# Designing a minibinder for a glyoxalase-family protein

The target is a glyoxalase/fosfomycin resistance/dioxygenase domain-containing protein from Staphylococcaceae.

Target sequence: MQLSPYIIVNDVKKAADFYNSIFGGEIIILNQQKDKILHAEVQINESTVIHLSSNYGKPFSNDNVNLILTFDNLEEEQRVYHALSDNGDPHMPLAKTFFNSMHGQVKDQFGINWLMNCFLK

Starting binder: SLTPREKIQAAGFEVFIKFVNNGLTAEEAKKLFKQKLEELEKEAEDKEEFRKLAKKFQKAQKKWLKDYLAQ

Predicted starting complex, target first:
Amino acid sequence: MQLSPYIIVNDVKKAADFYNSIFGGEIIILNQQKDKILHAEVQINESTVIHLSSNYGKPFSNDNVNLILTFDNLEEEQRVYHALSDNGDPHMPLAKTFFNSMHGQVKDQFGINWLMNCFLK
Amino acid sequence: SLTPREKIQAAGFEVFIKFVNNGLTAEEAKKLFKQKLEELEKEAEDKEEFRKLAKKFQKAQKKWLKDYLAQ
Repeated sequence: MQLSPYIIVNDVKKAADFYNSIFGGEIIILNQQKDKILHAEVQINESTVIHLSSNYGKPFSNDNVNLILTFDNLEEEQRVYHALSDNGDPHMPLAKTFFNSMHGQVKDQFGINWLMNCFLK
Repeated sequence: SLTPREKIQAAGFEVFIKFVNNGLTAEEAKKLFKQKLEELEKEAEDKEEFRKLAKKFQKAQKKWLKDYLAQ
């Protein structure tokens, strides 16, 4: 069994390029009409895939859902937090918490809510 | 399997999110964390060592809440 987030965005190509630039991996186009990518995956690694789909001109919201990123490297967490903050809302800066994690929260330019932890030793 | 510390950290993260993002009050967050730690203690192999560790995290939560609310 495999689970991947299925994210609706207003521009699949832009979102795929954005997440690929941050997380690495490979973009796989699943559906395209002329120059418009309607469905794609960002295959970050063998266990981590982001699926992206066009909104087809309809309204959408991602406010109910949060995606958790767990890091074992503080430098990588800082890099990813900064990158996700681009044209987004970094409403909770990375900071140390009472449960011994560097924690941050950001809503990115596509409206995706990210929660980030790096658990300290 | 998770260590006792990792179990406490996971419980702390859950309580943190409920406080910061989901509308729990500071008093409710303290109570909930205590309840979760008591449940974890029941499963602990060494309950005395668990209690010492749990008290450390509870003290940290109280300080963190005070600092957070003072901002």

However believable they seem, the structures and binding effects described here are computed, not measured.

## Helix 1 and the target's Phe98 loop

Problem: Binder glycine 12, which only grazes target Phe98 and Phe99, is mutated to asparagine. What happens?

Solution: Computed binding goes down sharply, and the starting design remains the parent sequence. The mutant has no reliable placement on the target, perhaps because this spot lacks room for a side chain.

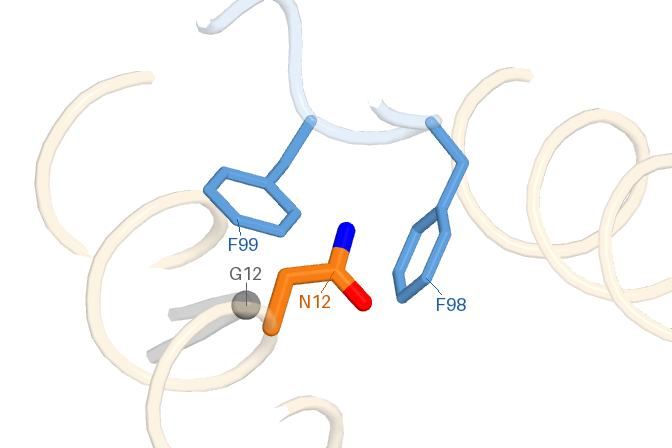
Glycine 12 to asparagine beside target Phe98 and Phe99, with the old residue gray, the new one orange and target residues blue. The close-ups each come from a single predicted structure, whose polar contacts are dashed; a bond that most other predictions lack is treated as absent in the text.

Problem: Binder Gln9 hydrogen-bonds to the target's Phe99 backbone and touches Phe119, while binder Phe13 rests against target Ile68, Phe99 and Asn117. What follows from mutating glutamine 9 to valine and phenylalanine 13 to leucine?

Solution: The mutant scores below the parent sequence. Val9 keeps only target Phe119 and Leu13 only target Phe99, losses that probably outweigh a new contact between binder Tyr68 and target Met92.

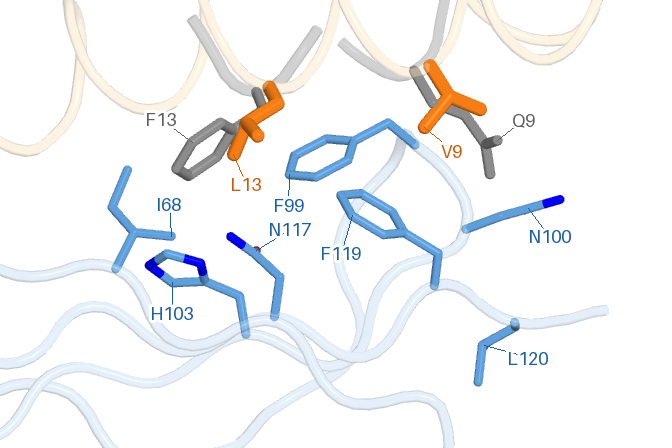
Phenylalanine 13 to leucine and glutamine 9 to valine, near target Ile68, Phe99 and Phe119.

Problem: Glycine 12, beside target Phe98 and Phe99, goes to lysine, and asparagine 21, hydrogen-bonded to target Gln105, goes to phenylalanine. How does the binder fare?

Solution: The modelled interaction gets much weaker, with no dependable bound arrangement. Crowding at position 12, loss of the hydrogen bond, or both could be responsible.

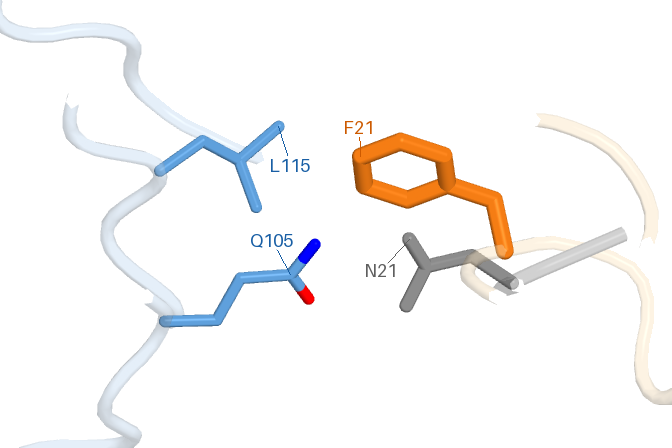
Asparagine 21 to phenylalanine, near target Gln105 and Leu115.

Problem: Binder Arg5 just brushes target Asn100. What does arginine 5 to tyrosine do?

Solution: Computed binding goes up, and this mutant becomes the parent sequence. Tyr5 hydrogen-bonds to target Asn100 and lies against Lys121, while binder Gln9 gains a hydrogen bond to the target's Leu120 backbone. The rigid ring may hold a polar group in place better than flexible arginine does.

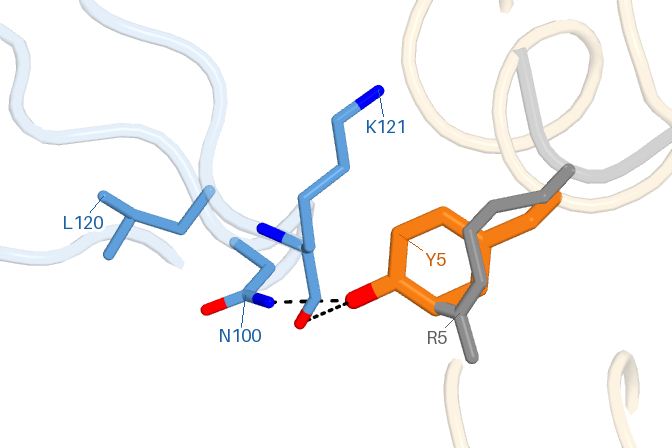
Arginine 5 to tyrosine, near target Asn100, Leu120 and Lys121.

## The hydrophobic centre

Problem: A mutant combines tyrosine 5 to isoleucine, glycine 12 to tryptophan, phenylalanine 13 to glutamine and tryptophan 64 to valine. The first three old residues line the target's Phe98–Asn100 stretch, and Trp64 covers target Thr97 and Phe98. What is the effect?

Solution: It scores far below the parent sequence and cannot be placed with confidence. Removing three aromatic side chains while crowding position 12 plausibly spoils the fit, though no single mutation can be blamed.

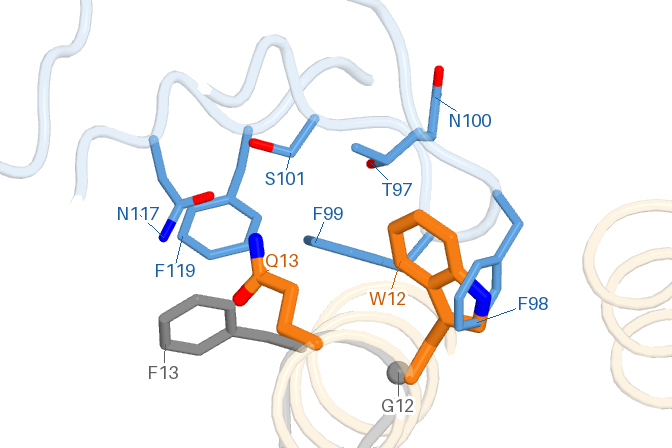
Phenylalanine 13 to glutamine and glycine 12 to tryptophan, overlaid on the parent's pose near target Phe98, Phe99 and Asn117.

Problem: Binder Tyr5 engages target Asn100 and Lys121, and binder Phe16 nestles among target Met92, Thr97, Phe98, Phe99 and His103. What comes of tyrosine 5 to lysine with phenylalanine 16 to glycine?

Solution: A large drop in computed binding follows. Both replacements only skim the target. Glycine probably leaves a hydrophobic cavity, and lysine does not reproduce tyrosine's hydrogen bond.

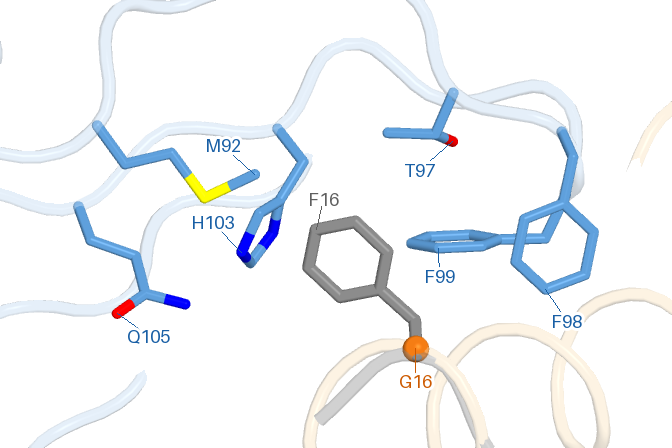
Phenylalanine 16 to glycine, near target Met92, Phe98, Phe99 and His103.

Problem: Tyrosine 5 to serine alters the partner of target Asn100 and Lys121, and phenylalanine 13 to serine alters that of target Ile68, Phe99 and Asn117. How does the pair compare?

Solution: The modelled interaction gets weaker. Ser5 makes no lasting contact, while Ser13 touches target Phe99 and Phe119 and hydrogen-bonds to Asn117. Binder Ile17 gains target Leu115, but binder Trp64 loses target Thr97. The new contacts apparently cannot replace two rings.

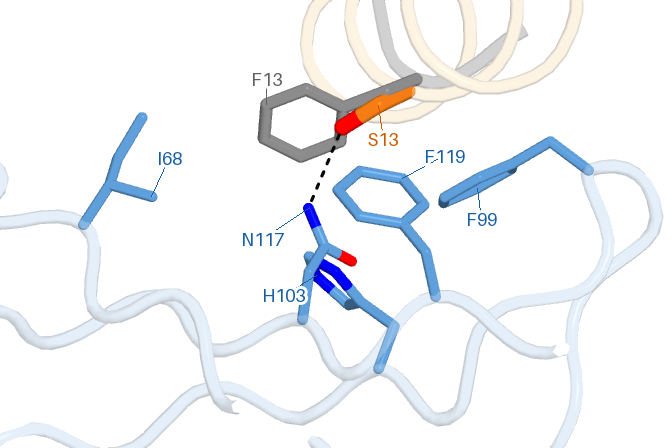
Phenylalanine 13 to serine, near target Phe99, Asn117 and Phe119.

Problem: Binder Phe16 fills the target pocket around Met92 and His103, and binder Gln61 leans on target Phe98. What results from phenylalanine 16 to leucine plus glutamine 61 to phenylalanine?

Solution: Computed binding is essentially unchanged, and the parent sequence stays. Both replacements keep the same target neighbours, suggesting that the pocket accepts a nonaromatic hydrophobic side chain.

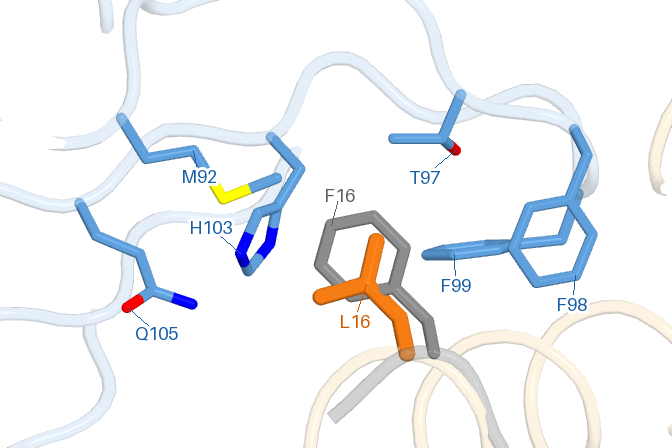
Phenylalanine 16 to leucine, near target Met92, Thr97, Phe99 and His103.

## Helices 1 and 3 around target Phe98 and Phe99

Problem: Binder Phe13 meets target Ile68, Phe99 and Asn117, and binder Ala60 sits against target Phe98. Where do phenylalanine 13 to isoleucine and alanine 60 to leucine lead?

Solution: The mutant scores far below the parent sequence. Ile13 touches target Phe99, Asn117 and Phe119 but misses Ile68, and Leu60 still meets target Phe98. These modest contact changes do not fully explain the drop.

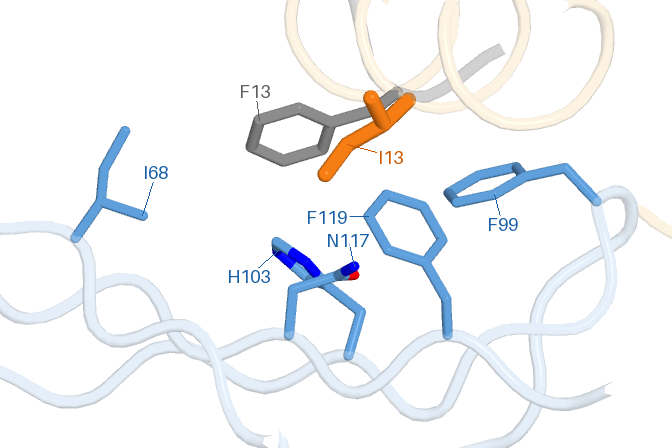
Phenylalanine 13 to isoleucine, near target Ile68, Phe99 and Phe119.

Problem: Binder Ala10 has no regular target partner, and binder Gln61 touches target Phe98. What happens with alanine 10 to arginine and glutamine 61 to alanine?

Solution: The modelled interaction gets stronger, and both mutations enter the parent sequence. Arg10 has no stable contact here and Ala61 still touches target Phe98, so the contacts leave the gain unexplained. Alanine might steady the helix or allow a closer fit.

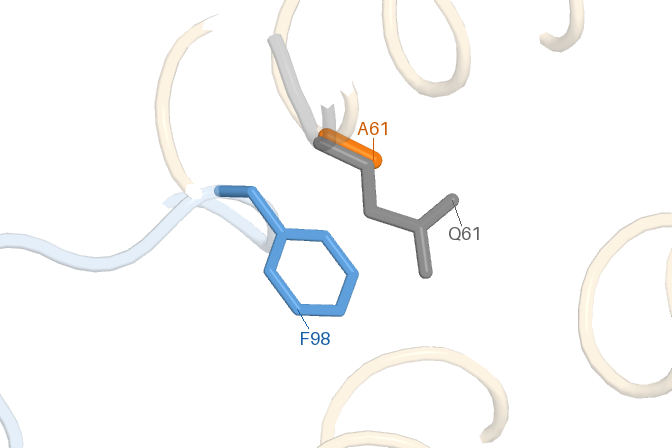
Glutamine 61 to alanine, beside target Phe98.

Problem: Binder Gln9 now hydrogen-bonds to the backbone of target Phe99, Asn100 and Leu120, while binder Ala60 adjoins target Phe98. How do glutamine 9 to glutamate and alanine 60 to glutamine perform?

Solution: Computed binding goes down steeply. Glu9 touches target Asn100 and Phe119 but loses the backbone bonds, probably because a carboxylate cannot donate hydrogen bonds to carbonyls. Gln60 hydrogen-bonds to the target's Asn100 and Phe98 backbone, and binder Phe57 reaches target Asn100, evidently without compensating.

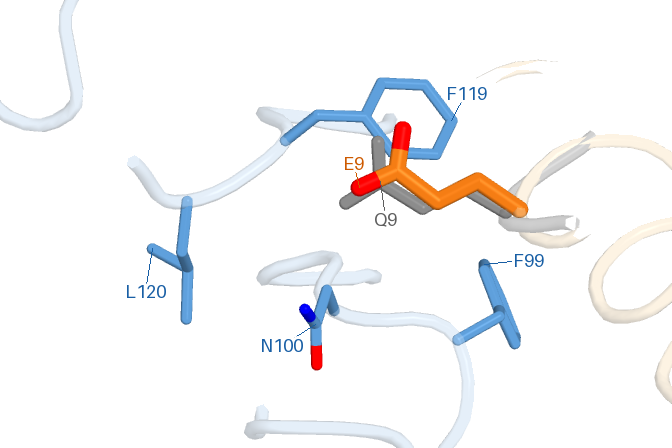
Glutamine 9 to glutamate, near target Phe99, Asn100 and Leu120.

Problem: Consider glutamine 9 to tyrosine, arginine 10 to phenylalanine, phenylalanine 33 to isoleucine and phenylalanine 57 to tyrosine. Gln9 bonds to the target backbone, Arg10 lacks a steady partner, and Phe33 and Phe57 touch target Phe98 and Phe99, respectively. What is the result?

Solution: The modelled interaction becomes far weaker, and no trustworthy complex emerges. Losing the Gln9 amide is one likely contributor, but the mutations cannot be separated.

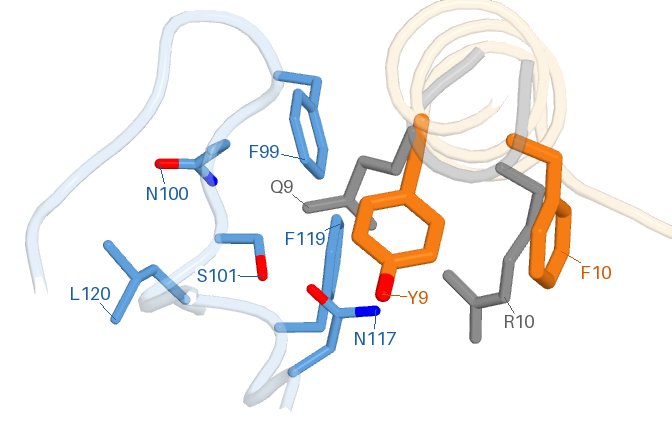
Glutamine 9 to tyrosine and arginine 10 to phenylalanine, near target Phe99, Asn100 and Phe119.

## Helix 1 from target Met92 to Phe119

Problem: A mutant carries threonine 3 to serine, glutamate 14 to glutamine, phenylalanine 16 to leucine and glutamate 45 to lysine. Of these binder residues, only Phe16 consistently touches the target, in the Met92 pocket. How does it score?

Solution: It scores above the parent sequence and replaces it. Leu16 keeps target Met92, Thr97, Phe99 and His103 but releases Phe98, and the other new residues stay uninvolved. Binder Val15, Asn21 and Trp64 gain contacts with target Phe98, Leu115 and Met92, respectively. Repacking or altered charge may help; leucine cannot take sole credit, especially as it appeared earlier in a neutral pair.

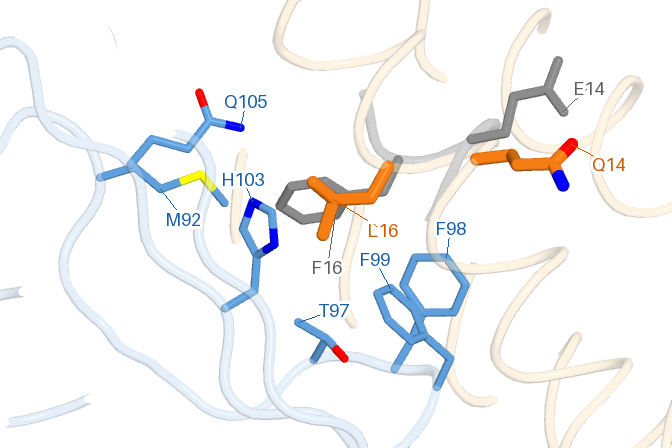
Phenylalanine 16 to leucine and glutamate 14 to glutamine, with target Met92, Phe98 and His103.

Problem: Binder Arg10 now touches target Phe119, binder Gly12 and Val15 border target Phe98, and binder Phe13 meets target Ile68, Phe99, His103, Asn117 and Phe119. What follows from arginine 10 to isoleucine, glycine 12 to leucine, phenylalanine 13 to tryptophan and valine 15 to leucine?

Solution: Computed binding falls greatly, leaving the binder's position uncertain. Overpacking is plausible: every mutant that gives position 12 a side chain shares this fate.

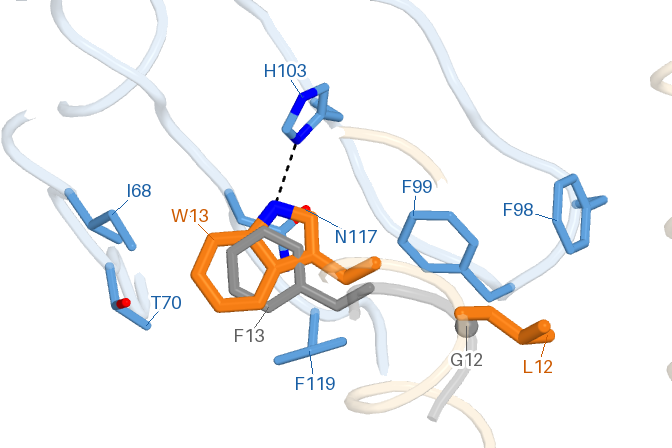
Phenylalanine 13 to tryptophan and glycine 12 to leucine, near target Ile68, Phe98 and Phe99.

Problem: Binder Gln9, Arg10 and Phe13 all contact target Phe119, and binder Leu16 occupies the target's Met92 pocket. What about glutamine 9 to serine, arginine 10 to proline, phenylalanine 13 to tyrosine and leucine 16 to valine?

Solution: This mutant lands far below the parent sequence, with no convincing bound structure. Proline may disrupt helix 1, and serine and valine may be too short to reach their partners.

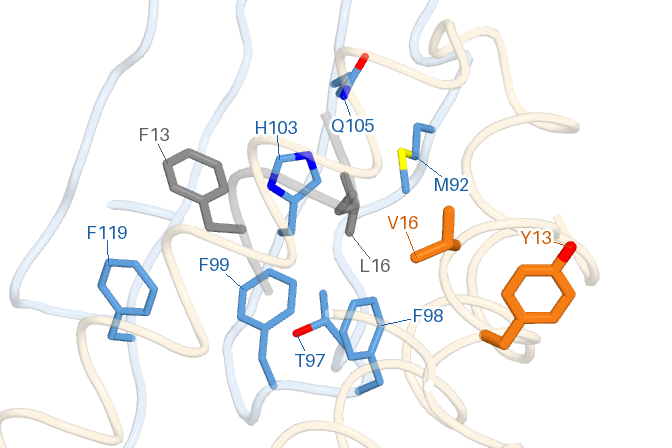
Phenylalanine 13 to tyrosine and leucine 16 to valine, overlaid on the parent's pose near target Met92, Phe99 and His103.

Problem: Binder Gln9 bonds to the target backbone, and binder Val20 rests on target Met92. What do glutamine 9 to isoleucine and valine 20 to asparagine do?

Solution: The modelled interaction gets much weaker. Ile9 touches target Phe99 and Phe119 without hydrogen bonds, and Asn20 only grazes target Asn66, Gln105 and Leu115. The helix seems to shift: binder Leu16 and Phe19 form backbone hydrogen bonds to target Gln105, while binder Arg10 loses target Phe119 and binder Phe13 loses target Ile68 and His103.

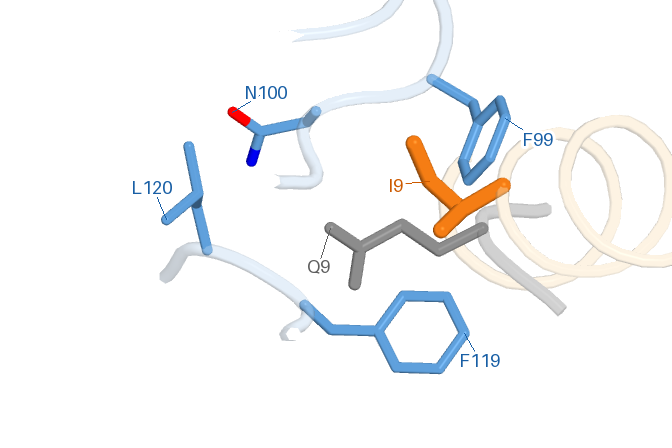
Glutamine 9 to isoleucine, near target Phe99, Asn100 and Phe119.

Problem: Binder Arg10 lies against target Phe119. What does arginine 10 to lysine do?

Solution: Computed binding holds about level, so the parent sequence keeps arginine. Lys10 hardly reaches target Phe119, suggesting that this contact contributes little.

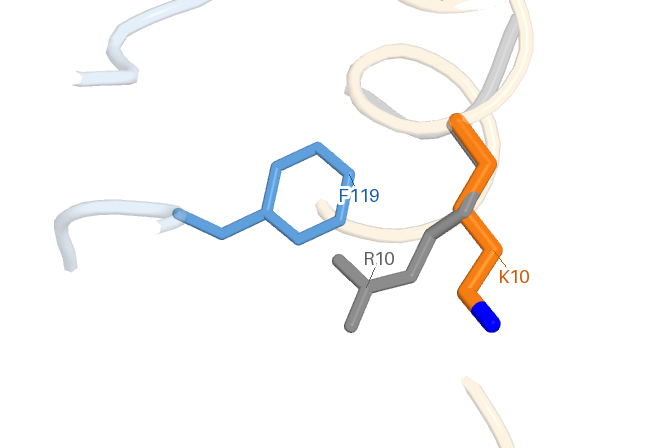
Arginine 10 to lysine, beside target Phe119.

## The whole interface

The best design scores far above the start. It carries threonine 3 to serine, arginine 5 to tyrosine, alanine 10 to arginine, glutamate 14 to glutamine, phenylalanine 16 to leucine, glutamate 45 to lysine and glutamine 61 to alanine.

Final binder: SLSPYEKIQRAGFQVLIKFVNNGLTAEEAKKLFKQKLEELEKEAKDKEEFRKLAKKFQKAAKKWLKDYLAQ

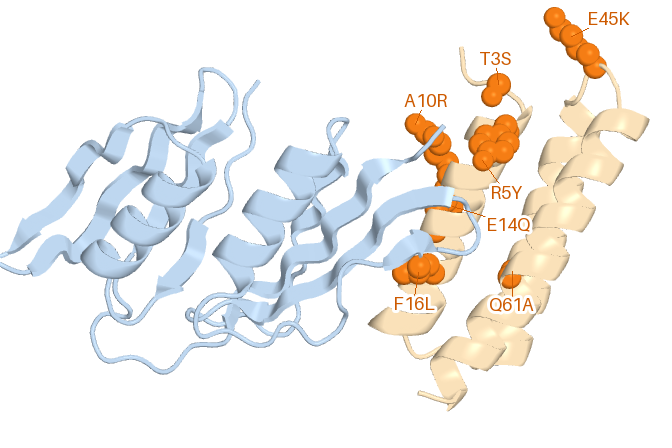
The final complex, with the target pale blue, the binder pale orange and side chains that differ from the start as orange spheres.

The predictions favor a binder that surrounds target Phe98 and Phe99 with hydrophobic side chains: Phe13 and leucine or phenylalanine at position 16, supported by Phe33, Phe57 and Trp64. Binder Val20 extends this surface to target Met92. They also favor well-placed polar groups, with Gln9 bonding to the target backbone, Tyr5 to target Asn100 and Asn21 to target Gln105. Glycine suits binder position 12, and alanine suits 60 and 61, although 61 appears more tolerant.

The clearest thing to avoid is a bulkier residue at position 12. On the evidence of combined mutations only, the predictions also disfavor replacing Gln9 or Phe13, enlarging Ala60, or shrinking position 16 below leucine.